Scientist: A phenylalanine on a helix marks this site on FabG, a gammaproteobacterial 3-oxoacyl-[acyl-carrier-protein] reductase. Our binder is a nanobody, numbered sequentially like the target.

Target sequence: MHKYNSKILIIGSSSEIGSAIFRHAVASGYEVLGTSRRPQNEEIHLDVMSDNSVREAISMAIDKMKCIDAVIYTPAMSLDGLLHAQDIEGWHDVFNVNLFGAARVAKYLLPHFMKNRNGVIQFISSTASLRGETGATAYSCSKAAMNALVKNISNDYGRFNVRAYTVMPGYVDGGMLRHISPEKKMEFARSTALKRIADVDEIARFCVGTLSTSTYITGTSLCIDGGLGG

Starting nanobody: QVQLVESGGGVVQPGRSLRLSCAASGFISNVDVIGWYRQAPGKQRELVASILVSINTLNYADSVKGRFTISRDNSKNTMYLQMNSLKPEDTAVYYCATLRILEGAEKPDTHWGQGTQVTVSS

Predicted starting complex, target first:
Amino acid sequence: MHKYNSKILIIGSSSEIGSAIFRHAVASGYEVLGTSRRPQNEEIHLDVMSDNSVREAISMAIDKMKCIDAVIYTPAMSLDGLLHAQDIEGWHDVFNVNLFGAARVAKYLLPHFMKNRNGVIQFISSTASLRGETGATAYSCSKAAMNALVKNISNDYGRFNVRAYTVMPGYVDGGMLRHISPEKKMEFARSTALKRIADVDEIARFCVGTLSTSTYITGTSLCIDGGLGG
Amino acid sequence: QVQLVESGGGVVQPGRSLRLSCAASGFISNVDVIGWYRQAPGKQRELVASILVSINTLNYADSVKGRFTISRDNSKNTMYLQMNSLKPEDTAVYYCATLRILEGAEKPDTHWGQGTQVTVSS
């Protein structure tokens, strides 16, 4: 994908990671369109849990951009707690956001990408998908499923020059970790080879950078975790 | 409201240098991205160089890497583009721009300067 004049749709652009990706994409010369669950003037409303909302939002995004080159999916939900003490009914919402929402977005964009014989689908996953983060069972499972989803999209749509992959951050300062103690942050840092947790901007820069780095990245999950998953 | 005025354009021979300036009538530090774009006749406007303000990260188009340098002077509310080793393909109208990403906005709020012509010919 060539950086300049390429058009990027960012799902969840108001989140900490989503807004960082937005800024880095703009600074890199991409034309960028964001989405919000709570739209203000001329925003595209997109509730990833609603099939109708996703369908309408994708239709509007295509109308506004005419040709979308890539989508980055950033929405995420977690349900903290040990499995034996959780209400499994709460898993429905975690999977609806982390997996089904991503699938809905891909579903409604794929015909557009097939017609153009060009498209990139990037989902923000997590190293929790590989290592099983303590107290995050539903989250870890949903992120593992997301990694599997891109393998199937890649296999089924690669002949149309459609690429799909996930990015798997480890611990990132901010977002889900914004409210943890400095002592816990030090514990997370010690568990990495780099002995620090990531800054949100270095993760966002990587996510944007993969759009133009190669035309051969597909069907894979790219780890950026400071050597955590070891 | 930020108002942007470019200066420093002109006609030069290949291999020569120019320095473009962009004076702003507002606070440049209140924006997310500042940059220089160019548009040649019959072509789309393209990014030349930018600064992501919050972390001072510089970006350059591949066609200008190693030849052009973006910089800014916050005390003068001015941004610059030093253009060395100019080539005929650098001929374009050059625009400075500021881009602000408001919370919840679907696209950046972009302000453009009027543009300054750079012509590279023998």

Colleague: Every structure and binding outcome here is computed, not measured. Each variant is compared with the parent sequence, meaning the best nanobody so far.

Scientist: What happens with glycine 104 to arginine, in CDR3?

Colleague: It underperforms in silico. Gly104 only grazes the target's Ser36 and Glu43, and the arginine variant has no reliable pose. The loop may need glycine's small size or backbone freedom.

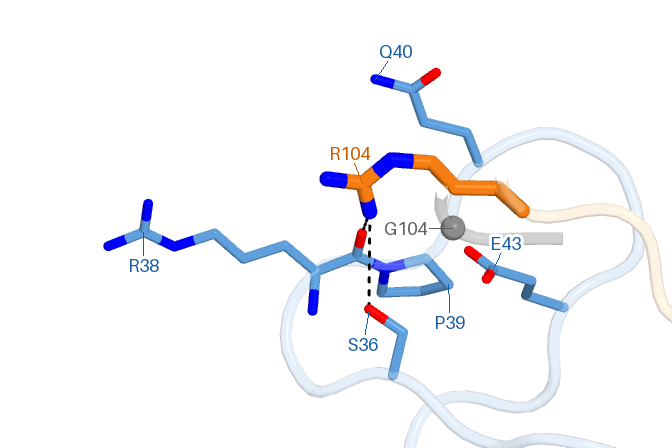
Glycine 104 to arginine, with the old residue gray, the new one orange, and target residues including Ser36 and Glu43 blue. Here and below, any dashes link polar atoms that lie close in one sampled model; only those that persist from model to model count as bonds in the text.

Scientist: And valine 33 to tyrosine with isoleucine 101 to glutamate?

Colleague: Predicted affinity is far lower. Val33 in CDR1 rests on the target's Val26 and Ala27, while Ile101 in CDR3 covers its Phe22, Arg23 and Val26. The variant cannot be placed confidently. Extra bulk or charge on this largely nonpolar helix face could be responsible.

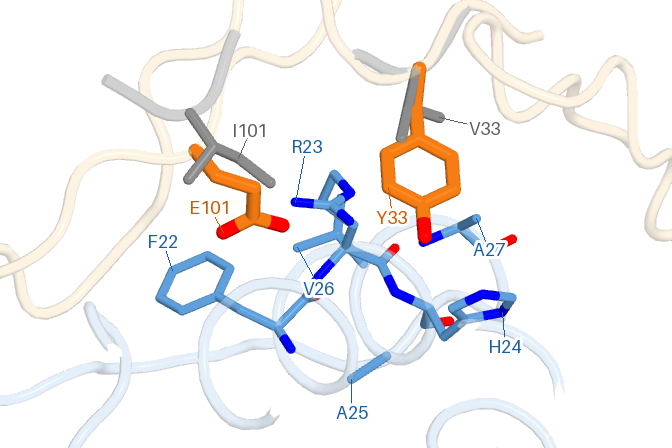
Valine 33 to tyrosine and isoleucine 101 to glutamate, overlaid on the parent pose beside target Phe22, Arg23, Val26 and Ala27.

Scientist: What about aspartate 32 to tryptophan, in CDR1?

Colleague: That is predicted to destabilize the complex greatly. Asp32 lies against the target's Arg23, where a small acidic group plausibly fits better than a large ring. Where the tryptophan would sit is uncertain.

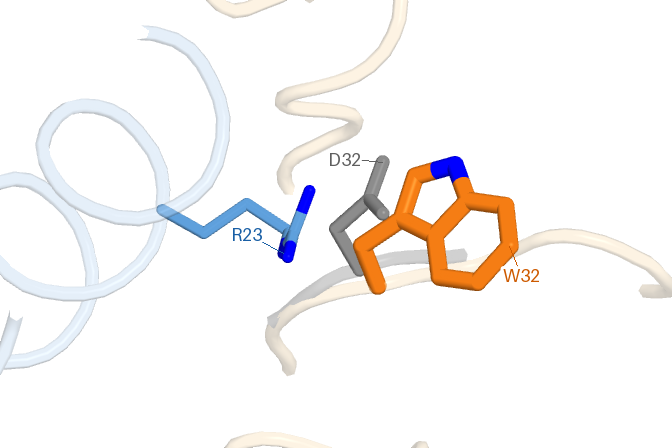
Aspartate 32 to tryptophan, overlaid on the parent pose beside target Arg23.

Scientist: How does glutamate 106 to lysine fare, in CDR3?

Colleague: Predicted affinity is lower. Glu106 touches the target's Leu33, Glu42 and Glu43, hydrogen-bonds backbone to backbone with its Gly34, and forms a salt bridge with its Lys64. No dependable pose emerges for the variant, but Lys64 might repel another positive charge.

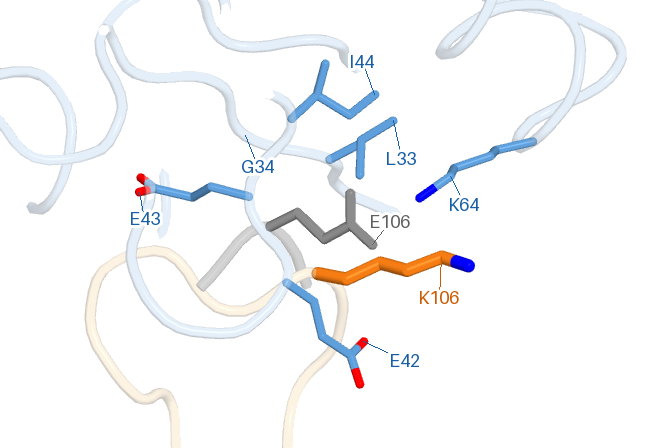
Glutamate 106 to lysine, near target Leu33, Gly34, Glu42, Glu43 and Lys64.

Scientist: Suppose we combine leucine 99 to tyrosine with glutamate 103 to isoleucine?

Colleague: This CDR3 pair underperforms in silico. Leu99 leans on the target's Val26, whereas Glu103 has no consistent partner. The new contacts are unresolved, and this variant alone cannot separate the two effects.

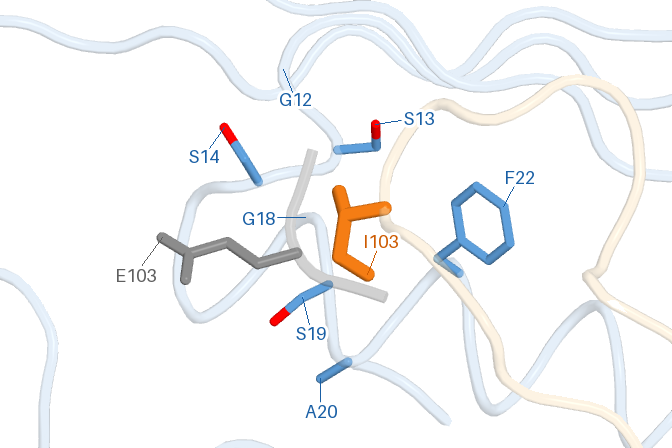
Glutamate 103 to isoleucine, overlaid on the parent pose near target Ser13, Ser19 and Phe22.

Scientist: What does glycine 104 to serine do?

Colleague: It is predicted to destabilize the complex, and the binding geometry is unclear. Glycine's faint contacts with target Ser36 and Glu43 hardly explain that. Since serine is small, backbone shape may matter here.

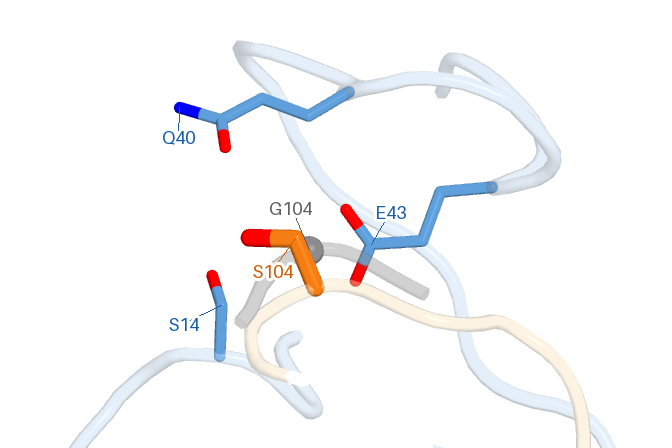
Glycine 104 to serine, near target Ser14, Gln40 and Glu43.

Scientist: And aspartate 32 to threonine together with valine 33 to serine?

Colleague: The variant underperforms by a wide margin in silico, with no trustworthy pose. CDR1 gives up both a negative charge beside target Arg23 and a nonpolar side chain against target Val26 and Ala27. Either loss could matter.

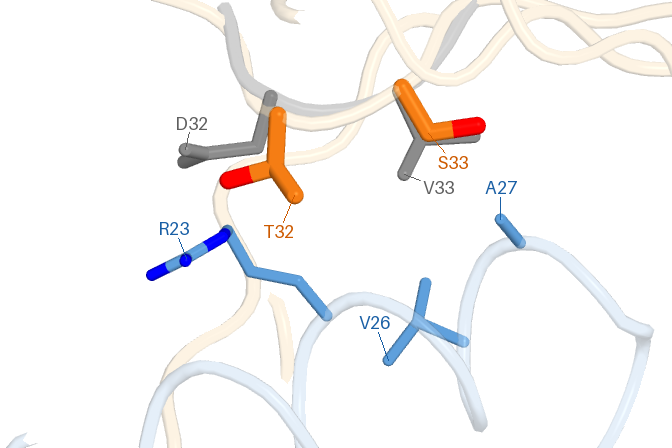
Aspartate 32 to threonine and valine 33 to serine, overlaid on the parent pose beside target Arg23, Val26 and Ala27.

Scientist: How about proline 108 to leucine, in CDR3?

Colleague: Its predicted affinity is lower. Pro108 sits against the target's Phe22, and leucine's placement is uncertain. Both are nonpolar, so proline's shape or stiffness may be what helps.

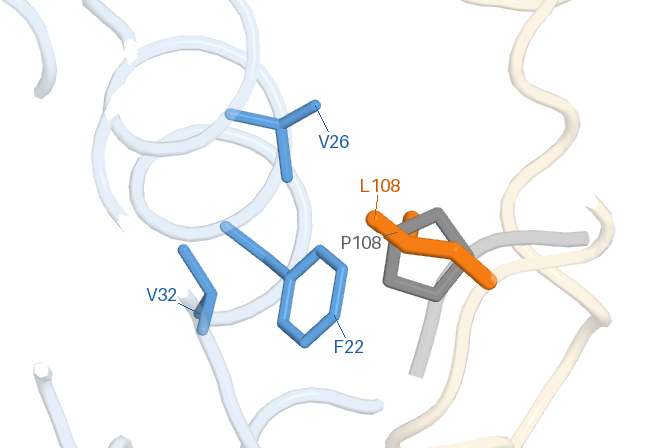
Proline 108 to leucine, near target Phe22, Val26 and Val32.

Scientist: In CDR2, what comes of isoleucine 55 to arginine?

Colleague: Much lower predicted affinity. Ile55 contacts the target's Asp201. Arginine could in principle pair with that acid, yet no convincing pose results. Its length, or the nearby target Arg205, may work against it.

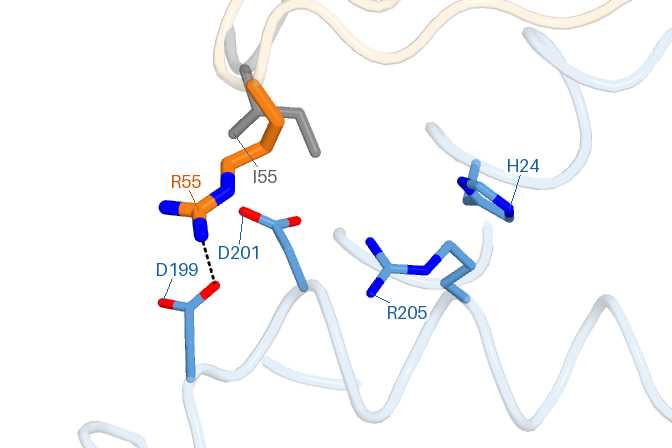
Isoleucine 55 to arginine, near target His24, Asp199, Asp201 and Arg205.

Scientist: And leucine 52 to arginine, in the same loop?

Colleague: That underperforms in silico, so the starting nanobody remains the parent sequence. Leu52 nestles against the target's Arg23, His24 and Ala27. The variant's arrangement is unresolved, but a positive charge probably suits that spot poorly.

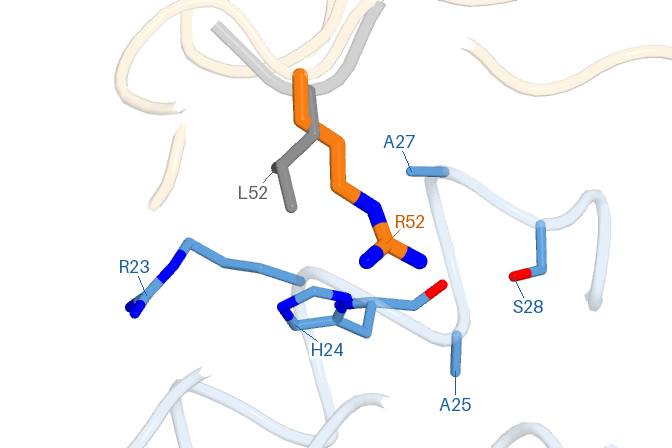
Leucine 52 to arginine, overlaid on the parent pose beside target Arg23, His24 and Ala27.

Scientist: What about glutamate 103 to isoleucine alone?

Colleague: It far outperforms the parent sequence in silico and takes its place. Where glutamate has no steady contact, Ile103 packs against the target's Ser13, Ser19 and Phe22, with a backbone hydrogen bond to its Asn41. Covering the aromatic ring with a nonpolar side chain plausibly helps. This also points to Tyr99 as the liability in the earlier pair.

The pose shifts too. Binder Asn59 gains a hydrogen bond to target Ser28, binder Asp32 leaves target Arg23, and binder Glu106 loses its packing with target Leu33 and its backbone bond to target Gly34.

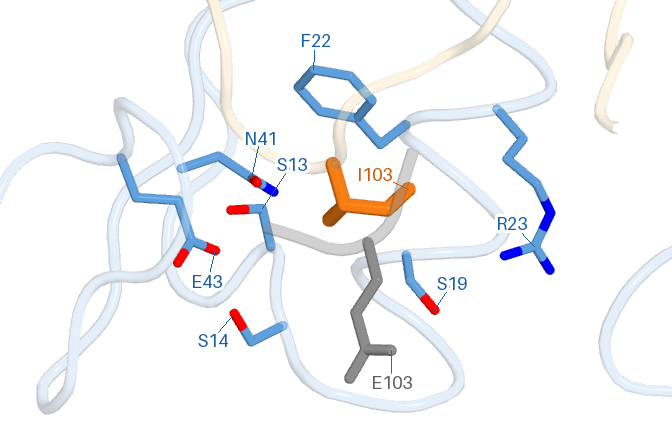
Glutamate 103 to isoleucine, with the old binder overlaid on the new pose, near target Ser13, Ser19, Phe22 and Asn41.

Scientist: From there, what does glutamate 106 to leucine do?

Colleague: It is predicted to stabilize the complex greatly, and it carries forward. In the shifted pose, Glu106 only skims the target's Val32, Leu33, Glu42, Lys64 and Met65. Leucine settles onto Leu33 and Met65, while framework Gln44 gains a hydrogen bond to target Asn5. With the salt bridge already gone, hydrophobic packing seems a better use of this position.

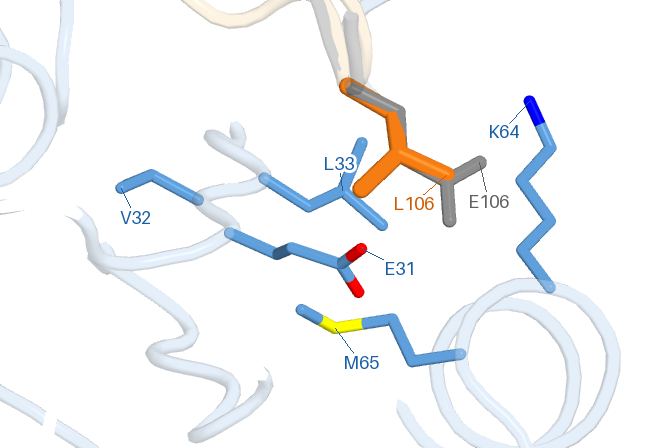
Glutamate 106 to leucine, near target Leu33, Lys64 and Met65.

Scientist: And isoleucine 55 to valine with leucine 102 to lysine?

Colleague: Predicted affinity is higher, and both replacements join the parent sequence. Val55 keeps the contact with target Asp201. In CDR3, Leu102 merely brushes the target's Phe22 and Asn41, whereas Lys102 forms a salt bridge with its Glu42. That pairing may contribute, but neither replacement is assessed alone.

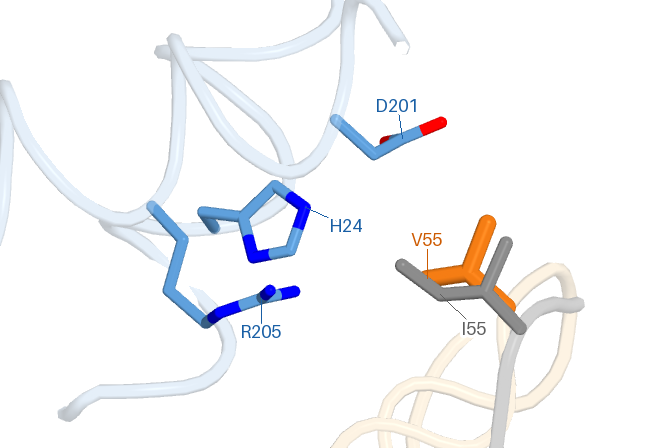
Isoleucine 55 to valine, near target His24, Asp201 and Arg205.

Scientist: How does glycine 104 to leucine compare?

Colleague: It underperforms heavily in silico. In this parent sequence, Gly104 makes a backbone hydrogen bond with target Gly34. Leucine trades that for contact with the target's Gln40, Glu42 and Glu43. Binder Thr57 picks up target Arg205, but binder Ile103 loses target Ser13, Ser19 and the bond to Asn41. The added side chain appears to unseat its neighbor.

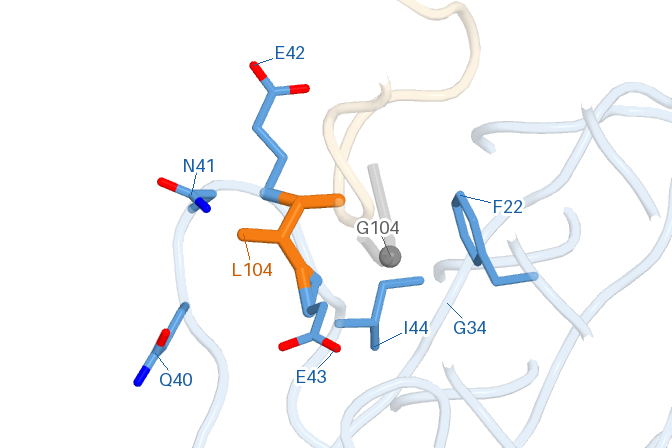
Glycine 104 to leucine, near target Gly34, Gln40, Asn41, Glu42 and Glu43.

Scientist: And glycine 104 to phenylalanine?

Colleague: Predicted affinity is far lower. The ring meets target Glu43, but the bond to target Gly34 disappears, as does the one from binder Ile103 to target Asn41. Arginine, serine, leucine and phenylalanine all fall short, suggesting that glycine lets this loop lie close to the target.

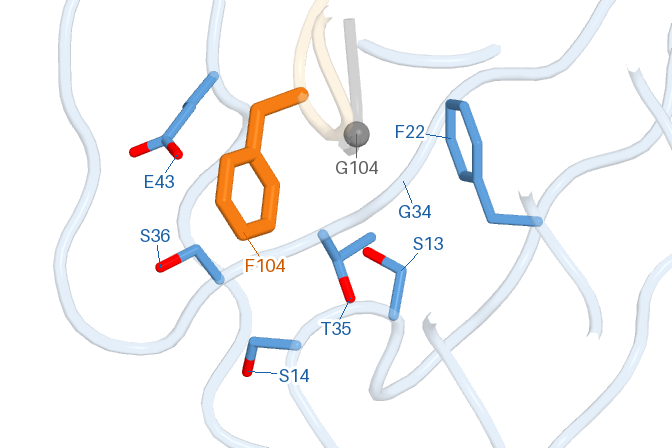
Glycine 104 to phenylalanine, near target Phe22, Gly34 and Glu43.

Scientist: Which design ranks best overall?

Colleague: The nanobody carrying Val55, Lys102, Ile103 and Leu106. It far outperforms the start in silico, with a confidently predicted interface.

Final sequence: QVQLVESGGGVVQPGRSLRLSCAASGFISNVDVIGWYRQAPGKQRELVASILVSVNTLNYADSVKGRFTISRDNSKNTMYLQMNSLKPEDTAVYYCATLRIKIGALKPDTHWGQGTQVTVSS

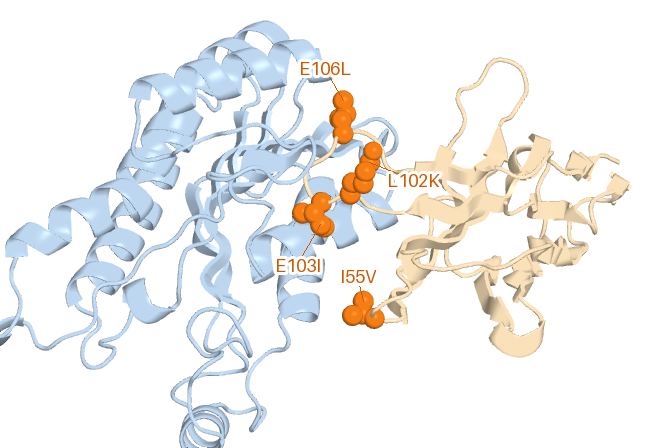
The final complex, with the target pale blue, the binder pale orange, and side chains that differ from the start as orange spheres.

Scientist: So what does this target want from a binder?

Colleague: The predictions favor aliphatic side chains in CDR3: Ile101 and Ile103 around the target's Phe22 and Arg23, and Leu106 on its Leu33 and Met65. Between them, they favor Gly104 for backbone bonding, and they accommodate Lys102 opposite target Glu42. Modestly sized nonpolar residues suit binder positions 33, 52 and 55, supported by hydrogen bonds from the binder's Gln44, Ser50, Thr57 and Asn59.

They disfavor a side chain at binder position 104, arginine at 52 or 55, lysine at 106, tryptophan at 32 and leucine at 108. Paired replacements also suggest caution with tyrosine at 33 or 99, glutamate at 101, threonine at 32 and serine at 33.